# Mutating a minibinder against a YbjN domain-containing protein

The target was a YbjN domain-containing protein from Mycobacteriaceae.

Target sequence: MTDPESGADEILDRVYRVLHPVLPVTRESDGALTADYEGTLTSIRVVTIVTGLDVVSLSQVLAWDVAVNAKSRHLVDGLAQKSLFGNILLIAKGRKADVLLRYNFPATGIDDDDALMTLLMMVFATGSDARKALGN

Starting binder sequence: GRRRRLKVFEASPSELLLMLLFYAAKNDASFDADALEGLSGNVEVDVFVEDEDDDTVTYSFELEDSDGNTGIITIKVKRKKQ

The predicted pose of the binder on its target:
């Protein structure tokens, strides 16, 4: 092995191998993976924060260009409070916002591939349920 | 100065606590988790090398949530040599 970045690449390749047999996964030109769970798309990256700390980072767009008002804030707050597998956030863009789900976990925390797949699937399902609750 | 920015990322306070607890345990290090008190939602994290010598590296994690609340976490770890 000659590439000092191979740890993050190896982790992302492991994620690919775990998911590819069970759902569509695309390798993006920027190096991320996109997993398609029942129409809900999750972007998956591995980020090295400091030497020895690699983080698997997942993100989904649950809704685009939502009007920011008391009703949408209340709806998003409710989803966020009930979410076990993902941080659901309202990201303001002036009078509009996007609703995102983000989830981060340390790569070294999950050695078992079945456990890794289960966690990933829980995040995917959480996002899918939240999208439906938002009317998408 | 001497500080060097390594990374900028975003995480929730609980995600950040978990990753730093694992990292500190792995490196027999400690940090003051009180810096995470009062932070909520999405936290922007700026990571720096504050100081390093032949034996140790000191990292800092500068934190800001979406409401403008801030914190800083410092972790000193032993350098791993070949």

All structures and binding outcomes described here were computed, and none was measured.

Step 1. The mutation V47→M, in the binder's second strand, was predicted to make binding far worse than in the starting design, which served as the first baseline. The valine had only grazed target I49 and V50, yet with methionine the binder could not be placed reliably on the target. Valine suits strands well, and a longer, more flexible side chain may have disturbed the binder's own packing. The baseline was kept.

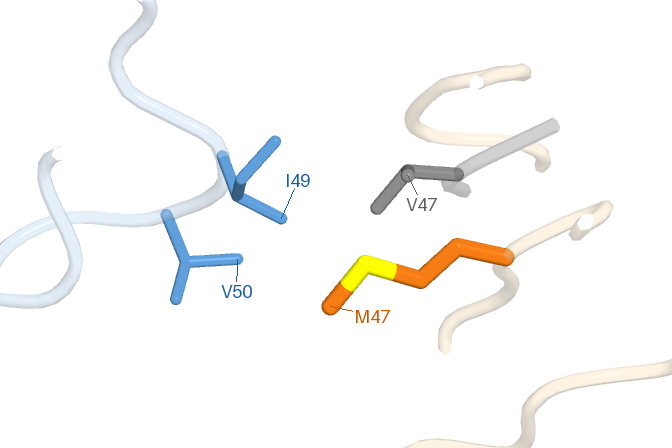
Binder V47→M near target I49 and V50, with the old side chain in gray, the new one in orange and the target's residues in blue. In every panel, a dashed line is a polar contact in that particular model; a bond that most other predictions lack is treated as absent in the text.

Step 2. Pairing F9→Y in the binder's first strand with F22→E in its first helix left predicted binding about the same. Y9 kept the contact with target I49, reached target V47 and N104, and formed a hydrogen bond to N104. E22 still touched target P106 but no longer G109. Elsewhere, binder F61 settled against target V50, while binder K26 lost its hydrogen bond to the backbone of target G52. Gains and losses may have cancelled, and neither mutation was adopted.

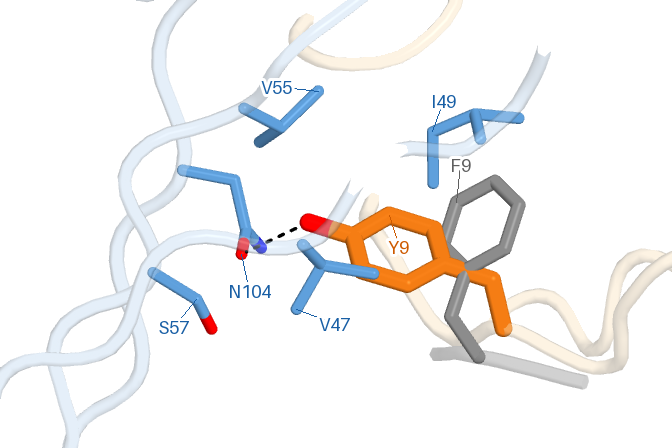
Binder F9→Y with target V47, I49, V55, S57 and N104.

Step 3. With F9→Y and E10→P in the first strand and E15→L in the first helix, the binder was predicted to bind much worse. No dependable bound structure emerged. In the baseline, binder E10 formed a salt bridge with target R102, and binder E15 lay against target Y103 and N104, hydrogen-bonding to the backbone and side chain of N104. Leucine's side chain cannot make such bonds, and proline removes a charge and fits strands poorly. These seemed likelier causes than Y9, which had been tolerated in step 2. The set was discarded.

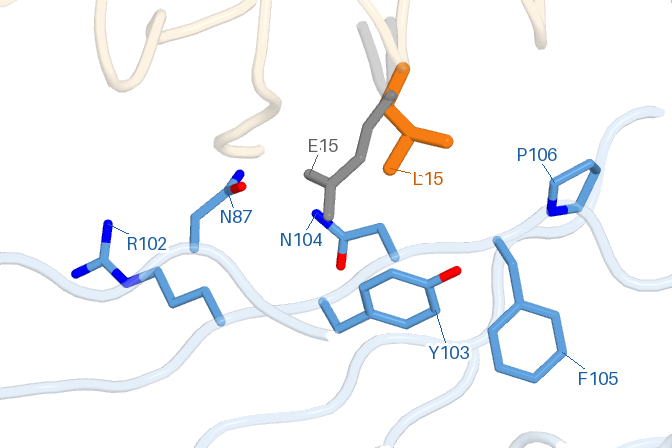
Binder E15→L beside target N87 and R102 through P106.

Step 4. E15→M and L18→H, both in the binder's first helix, brought a large drop in predicted binding. The binder's position on the target became uncertain. Methionine is long like glutamate but lacks the carboxylate that had engaged target N104, and histidine put a polar ring where leucine had rested on target P106. Either could have contributed, and the baseline stood.

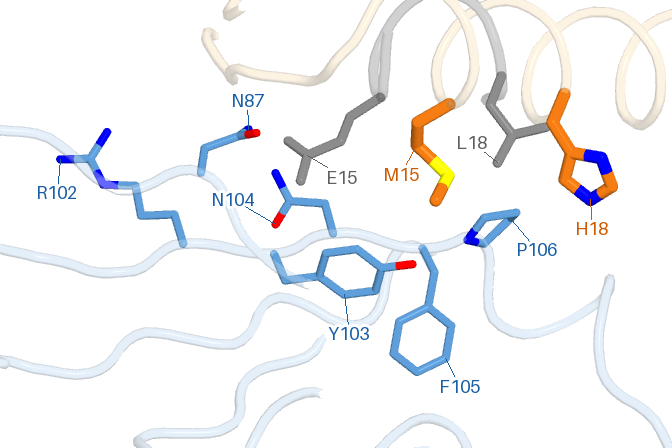
Binder E15→M and L18→H with target N87 and R102 through P106.

Step 5. A binder carrying F9→M, Y23→Q in the first helix and F61→Y in the third strand was predicted to bind far worse. Its complex was too uncertain to interpret. In the baseline, binder F9 leaned on target I49, binder Y23 covered target V50, G52 and L53, and binder F61 brushed target I49 and V50. Removing aromatic rings and adding polar groups plausibly suited this largely hydrophobic patch poorly, though no single mutation could be blamed. None was retained.

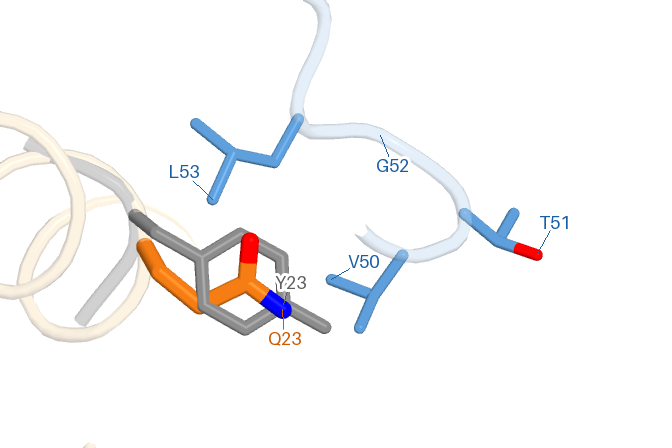
Binder Y23→Q, with the variant laid onto the earlier design's pose, near target V50, T51, G52 and L53.

Step 6. Predicted binding fell sharply when L6→Y in the binder's first strand was combined with E15→L and M19→Q in its first helix. There was no trustworthy complex to examine. L6 had made only glancing contact with target I49 and V50, whereas M19 had sat against target V55. The helix mutations put a nonpolar side chain opposite target N104 and a polar one opposite V55, a likely mismatch at both sites. The baseline was unchanged.

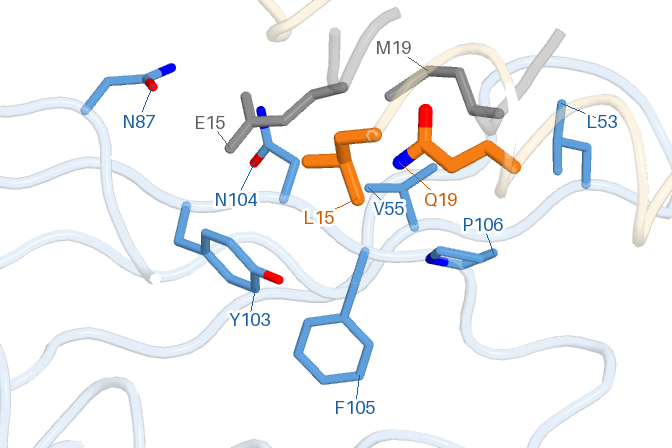
Binder M19→Q and E15→L among target L53, V55, N87 and Y103 through P106.

Step 7. The helix mutations E15→Q and M19→L, together with G41→F in a loop, gave a binder expected to bind much worse. It found no convincing placement on the target. Glutamine keeps glutamate's shape but loses the charge and turns an acceptor oxygen into a donor group, so the site around target N104 may need the carboxylate itself. However, leucine could have fitted poorly against target V55, and binder G41, although it had no steady target contact, may have given its loop necessary flexibility. The variant was dropped.

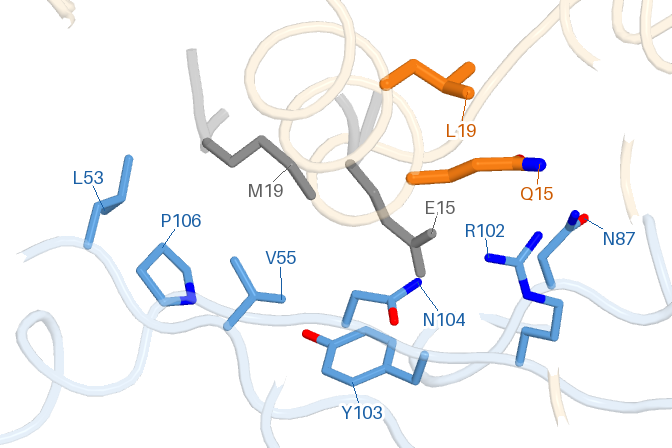
Binder E15→Q and M19→L with target L53, V55, N87, R102, Y103, N104 and P106.

Step 8. K7→A and A11→E in the binder's first strand, along with Y23→F in the first helix, made predicted binding far worse. The bound arrangement could not be determined with confidence. Alanine removed the long lysine side chain that had lain across target V47 and I49, and glutamate added bulk and charge where A11 had just reached target N104. Phenylalanine removed the hydroxyl from the ring that had covered target V50, G52 and L53. These effects could not be separated, and the starting design remained the baseline.

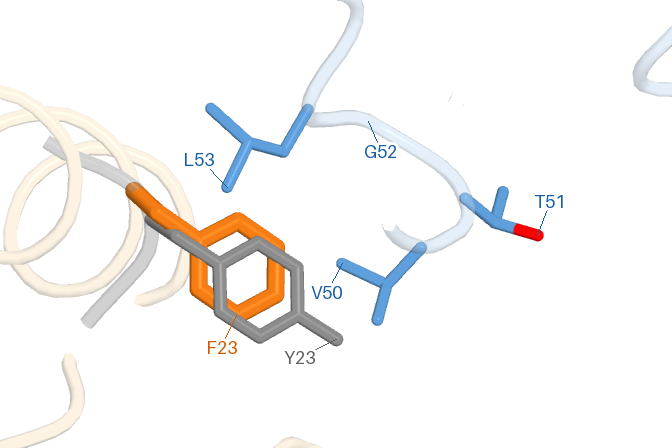
Binder Y23→F beside target V50, T51, G52 and L53.

Step 9. With M19→I alone, the binder was predicted to bind better. Methionine had contacted target V55 from the first helix, and isoleucine touched target L53 as well. A branched hydrophobic side chain has less freedom to lose on binding, and it may have fitted these aliphatic strand residues more snugly. Because nothing else was mutated, the gain could be assigned to I19, which entered the baseline.

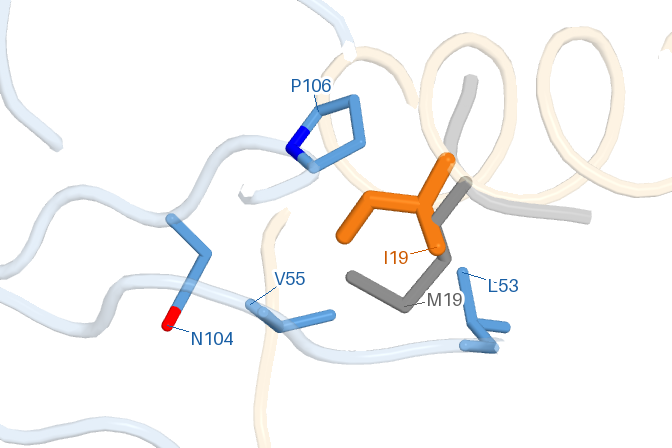
Binder M19→I with target L53, V55, N104 and P106.

Step 10. Adding R5→P and S12→T, both in binder loops, improved predicted binding. Position 5 had no persistent target contact before or after, and T12 rested against target N87 as serine had. Binder I19 gained contact with target P106, while binder K7 lost target V47 and binder F22 lost target T108. These shifts did not clearly explain the gain. Proline and threonine both restrict the backbone more than the residues they replaced, so they may have steadied the loops. Both were carried forward.

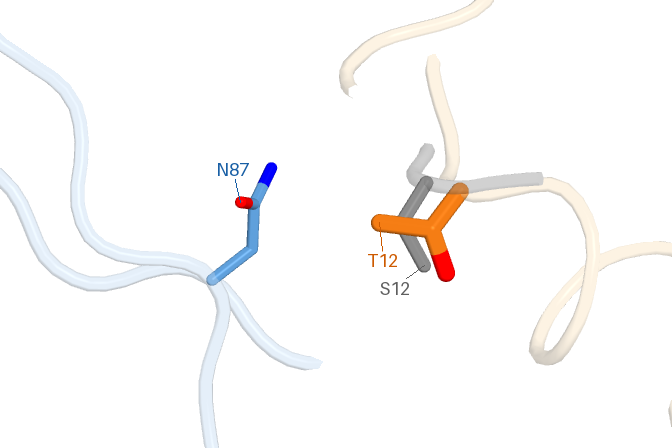
Binder S12→T next to target N87.

Step 11. The single mutation I19→F produced a binder predicted to bind far worse than the new baseline. Isoleucine had touched target V55 and P106, and phenylalanine added target L53, N104 and F105. At the same time, binder F9 lost the contacts it had by then with target V55 and N104, and binder T12 parted from target N87. The bulky ring may have propped the surfaces apart, gaining contacts at its neighbours' expense. I19 stayed.

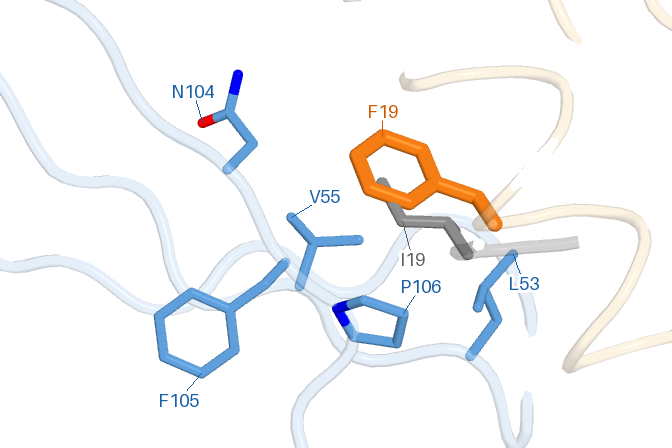
Binder I19→F among target L53, V55, N104, F105 and P106.

Step 12. F22→A in the first helix, accompanied by the loop mutations R2→P and R79→K, gave a binder predicted to bind better. Alanine kept the contact with target P106 and gave up G109, and binder F9 lost touch with target V55 and N104. Neither loop position engaged the target steadily, before or after. The contacts offered no clear reason for the gain, though they suggested that the ring at position 22 was dispensable and that the F9 losses alone had not caused the drop in step 11. All three mutations joined the baseline.

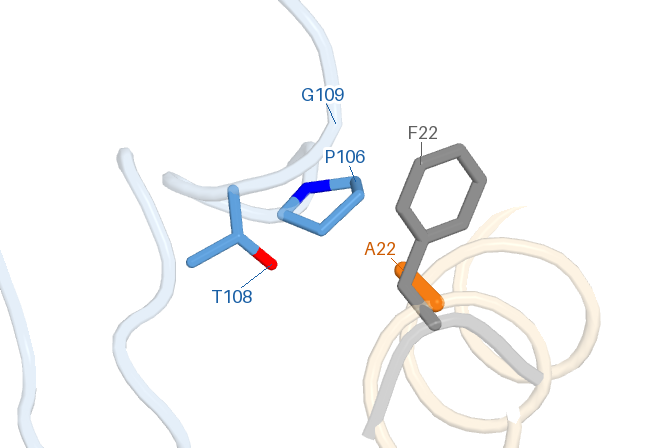
Binder F22→A with target P106, T108 and G109.

Step 13. Predicted binding became much worse with F9→V in the binder's first strand and Y59→L in its third. V9 still met target I49 and L59 still met target V50, so the contact partners did not account for the loss. One possibility was that the smaller side chains covered this hydrophobic strand less fully than the aromatic rings, or supported the binder's fold less well. Both rings were kept.

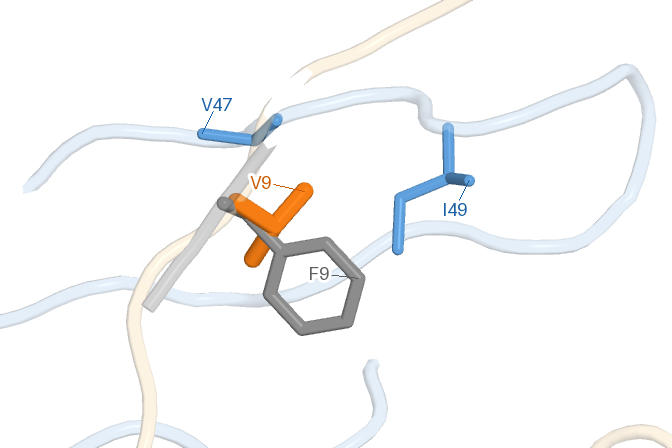
Binder F9→V near target V47 and I49.

Step 14. The first-helix mutations E15→L and Y23→L yielded a binder predicted to bind far worse. It had no reliable position on the target. Leucine could not reproduce the hydrogen bonds from binder E15 to target N104, and it offered less surface than tyrosine for target V50, G52 and L53. The result matched earlier replacements at both positions without isolating either, and the baseline held.

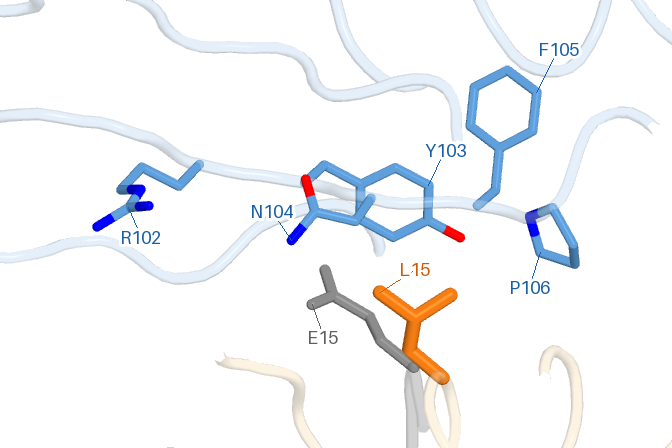
Binder E15→L alongside target R102 through P106.

Step 15. L18→D in the binder's first helix, E37→K in a loop and T56→A in the third strand made little difference to predicted binding. Aspartate touched target P106 as leucine had, and positions 37 and 56 formed no lasting target contacts in either version. Tolerance of a charge suggested that position 18 was partly exposed to solvent. The mutations were not taken up.

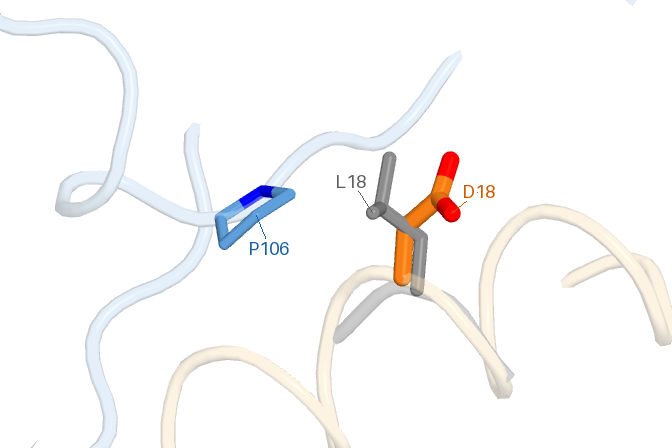
Binder L18→D beside target P106.

Step 16. With E62→D in its third strand, the binder was predicted to bind about as well as the baseline. Neither side chain had a consistent contact with the target, and shortening it while keeping the charge presumably left the interface undisturbed. E62 was retained.

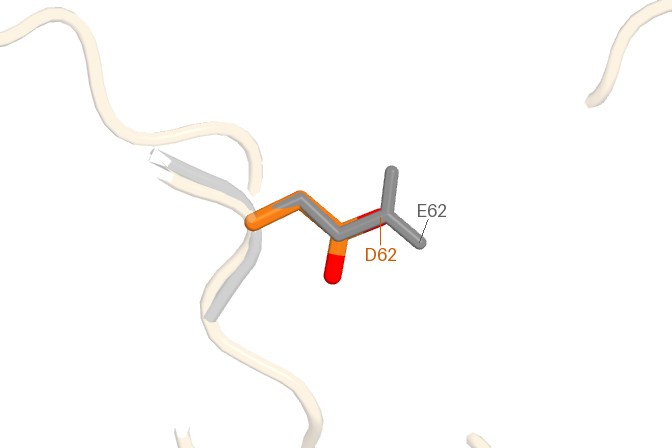
Binder E62→D, with no target residue close enough to be drawn.

The best design overall was the baseline reached in step 12, carrying R2→P, R5→P, S12→T, M19→I, F22→A and R79→K. It was predicted to bind far better than the starting design, and its interface was modelled with confidence.

Final binder sequence: GPRRPLKVFEATPSELLLILLAYAAKNDASFDADALEGLSGNVEVDVFVEDEDDDTVTYSFELEDSDGNTGIITIKVKKKKQ

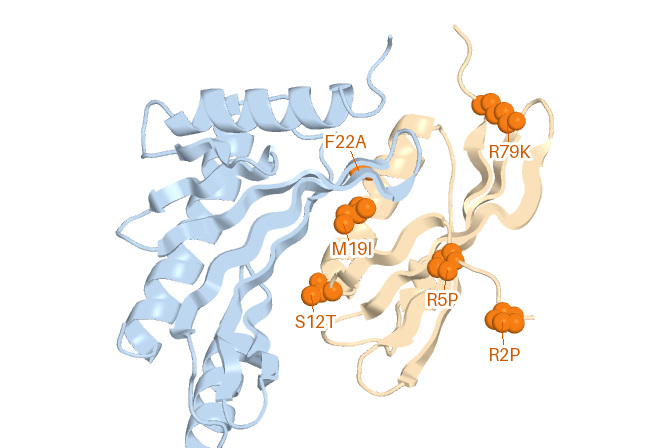
The whole final complex, with the target in pale blue, the binder in pale orange and the side chains that differ from the start as orange spheres.

Taken together, the predictions favored hydrophobic cover for the target's I49, V50, L53 and V55. Aromatic side chains supplied much of it, with binder F9 on I49, Y59 on V50, F61 on L53 and Y23 across V50, G52 and L53. Binder K7 also lay against target I49, and binder K26 hydrogen-bonded to the backbone of target G52. The clearest preference was at binder position 19, facing target V55, F105 and P106, where isoleucine did better than methionine and far better than phenylalanine.

Beside this patch, the predictions favored keeping the binder's glutamates. E10 formed a salt bridge with target R102 and used its backbone to hydrogen-bond to target N104, while E15 bonded to the backbone and side chain of N104. Every variant that replaced binder E15 or Y23 was predicted to bind far worse, although each also carried other mutations. Small side chains sufficed nearby, with binder T12 against target N87 and binder A22 against target P106, and binder position 18 accepted leucine or aspartate. The changes to avoid in the binder, on these predictions, were a bulky ring at 19, methionine at 47, shrinking the rings at 9 and 59 together and, with less certainty about individual effects, replacing E10, E15 or Y23.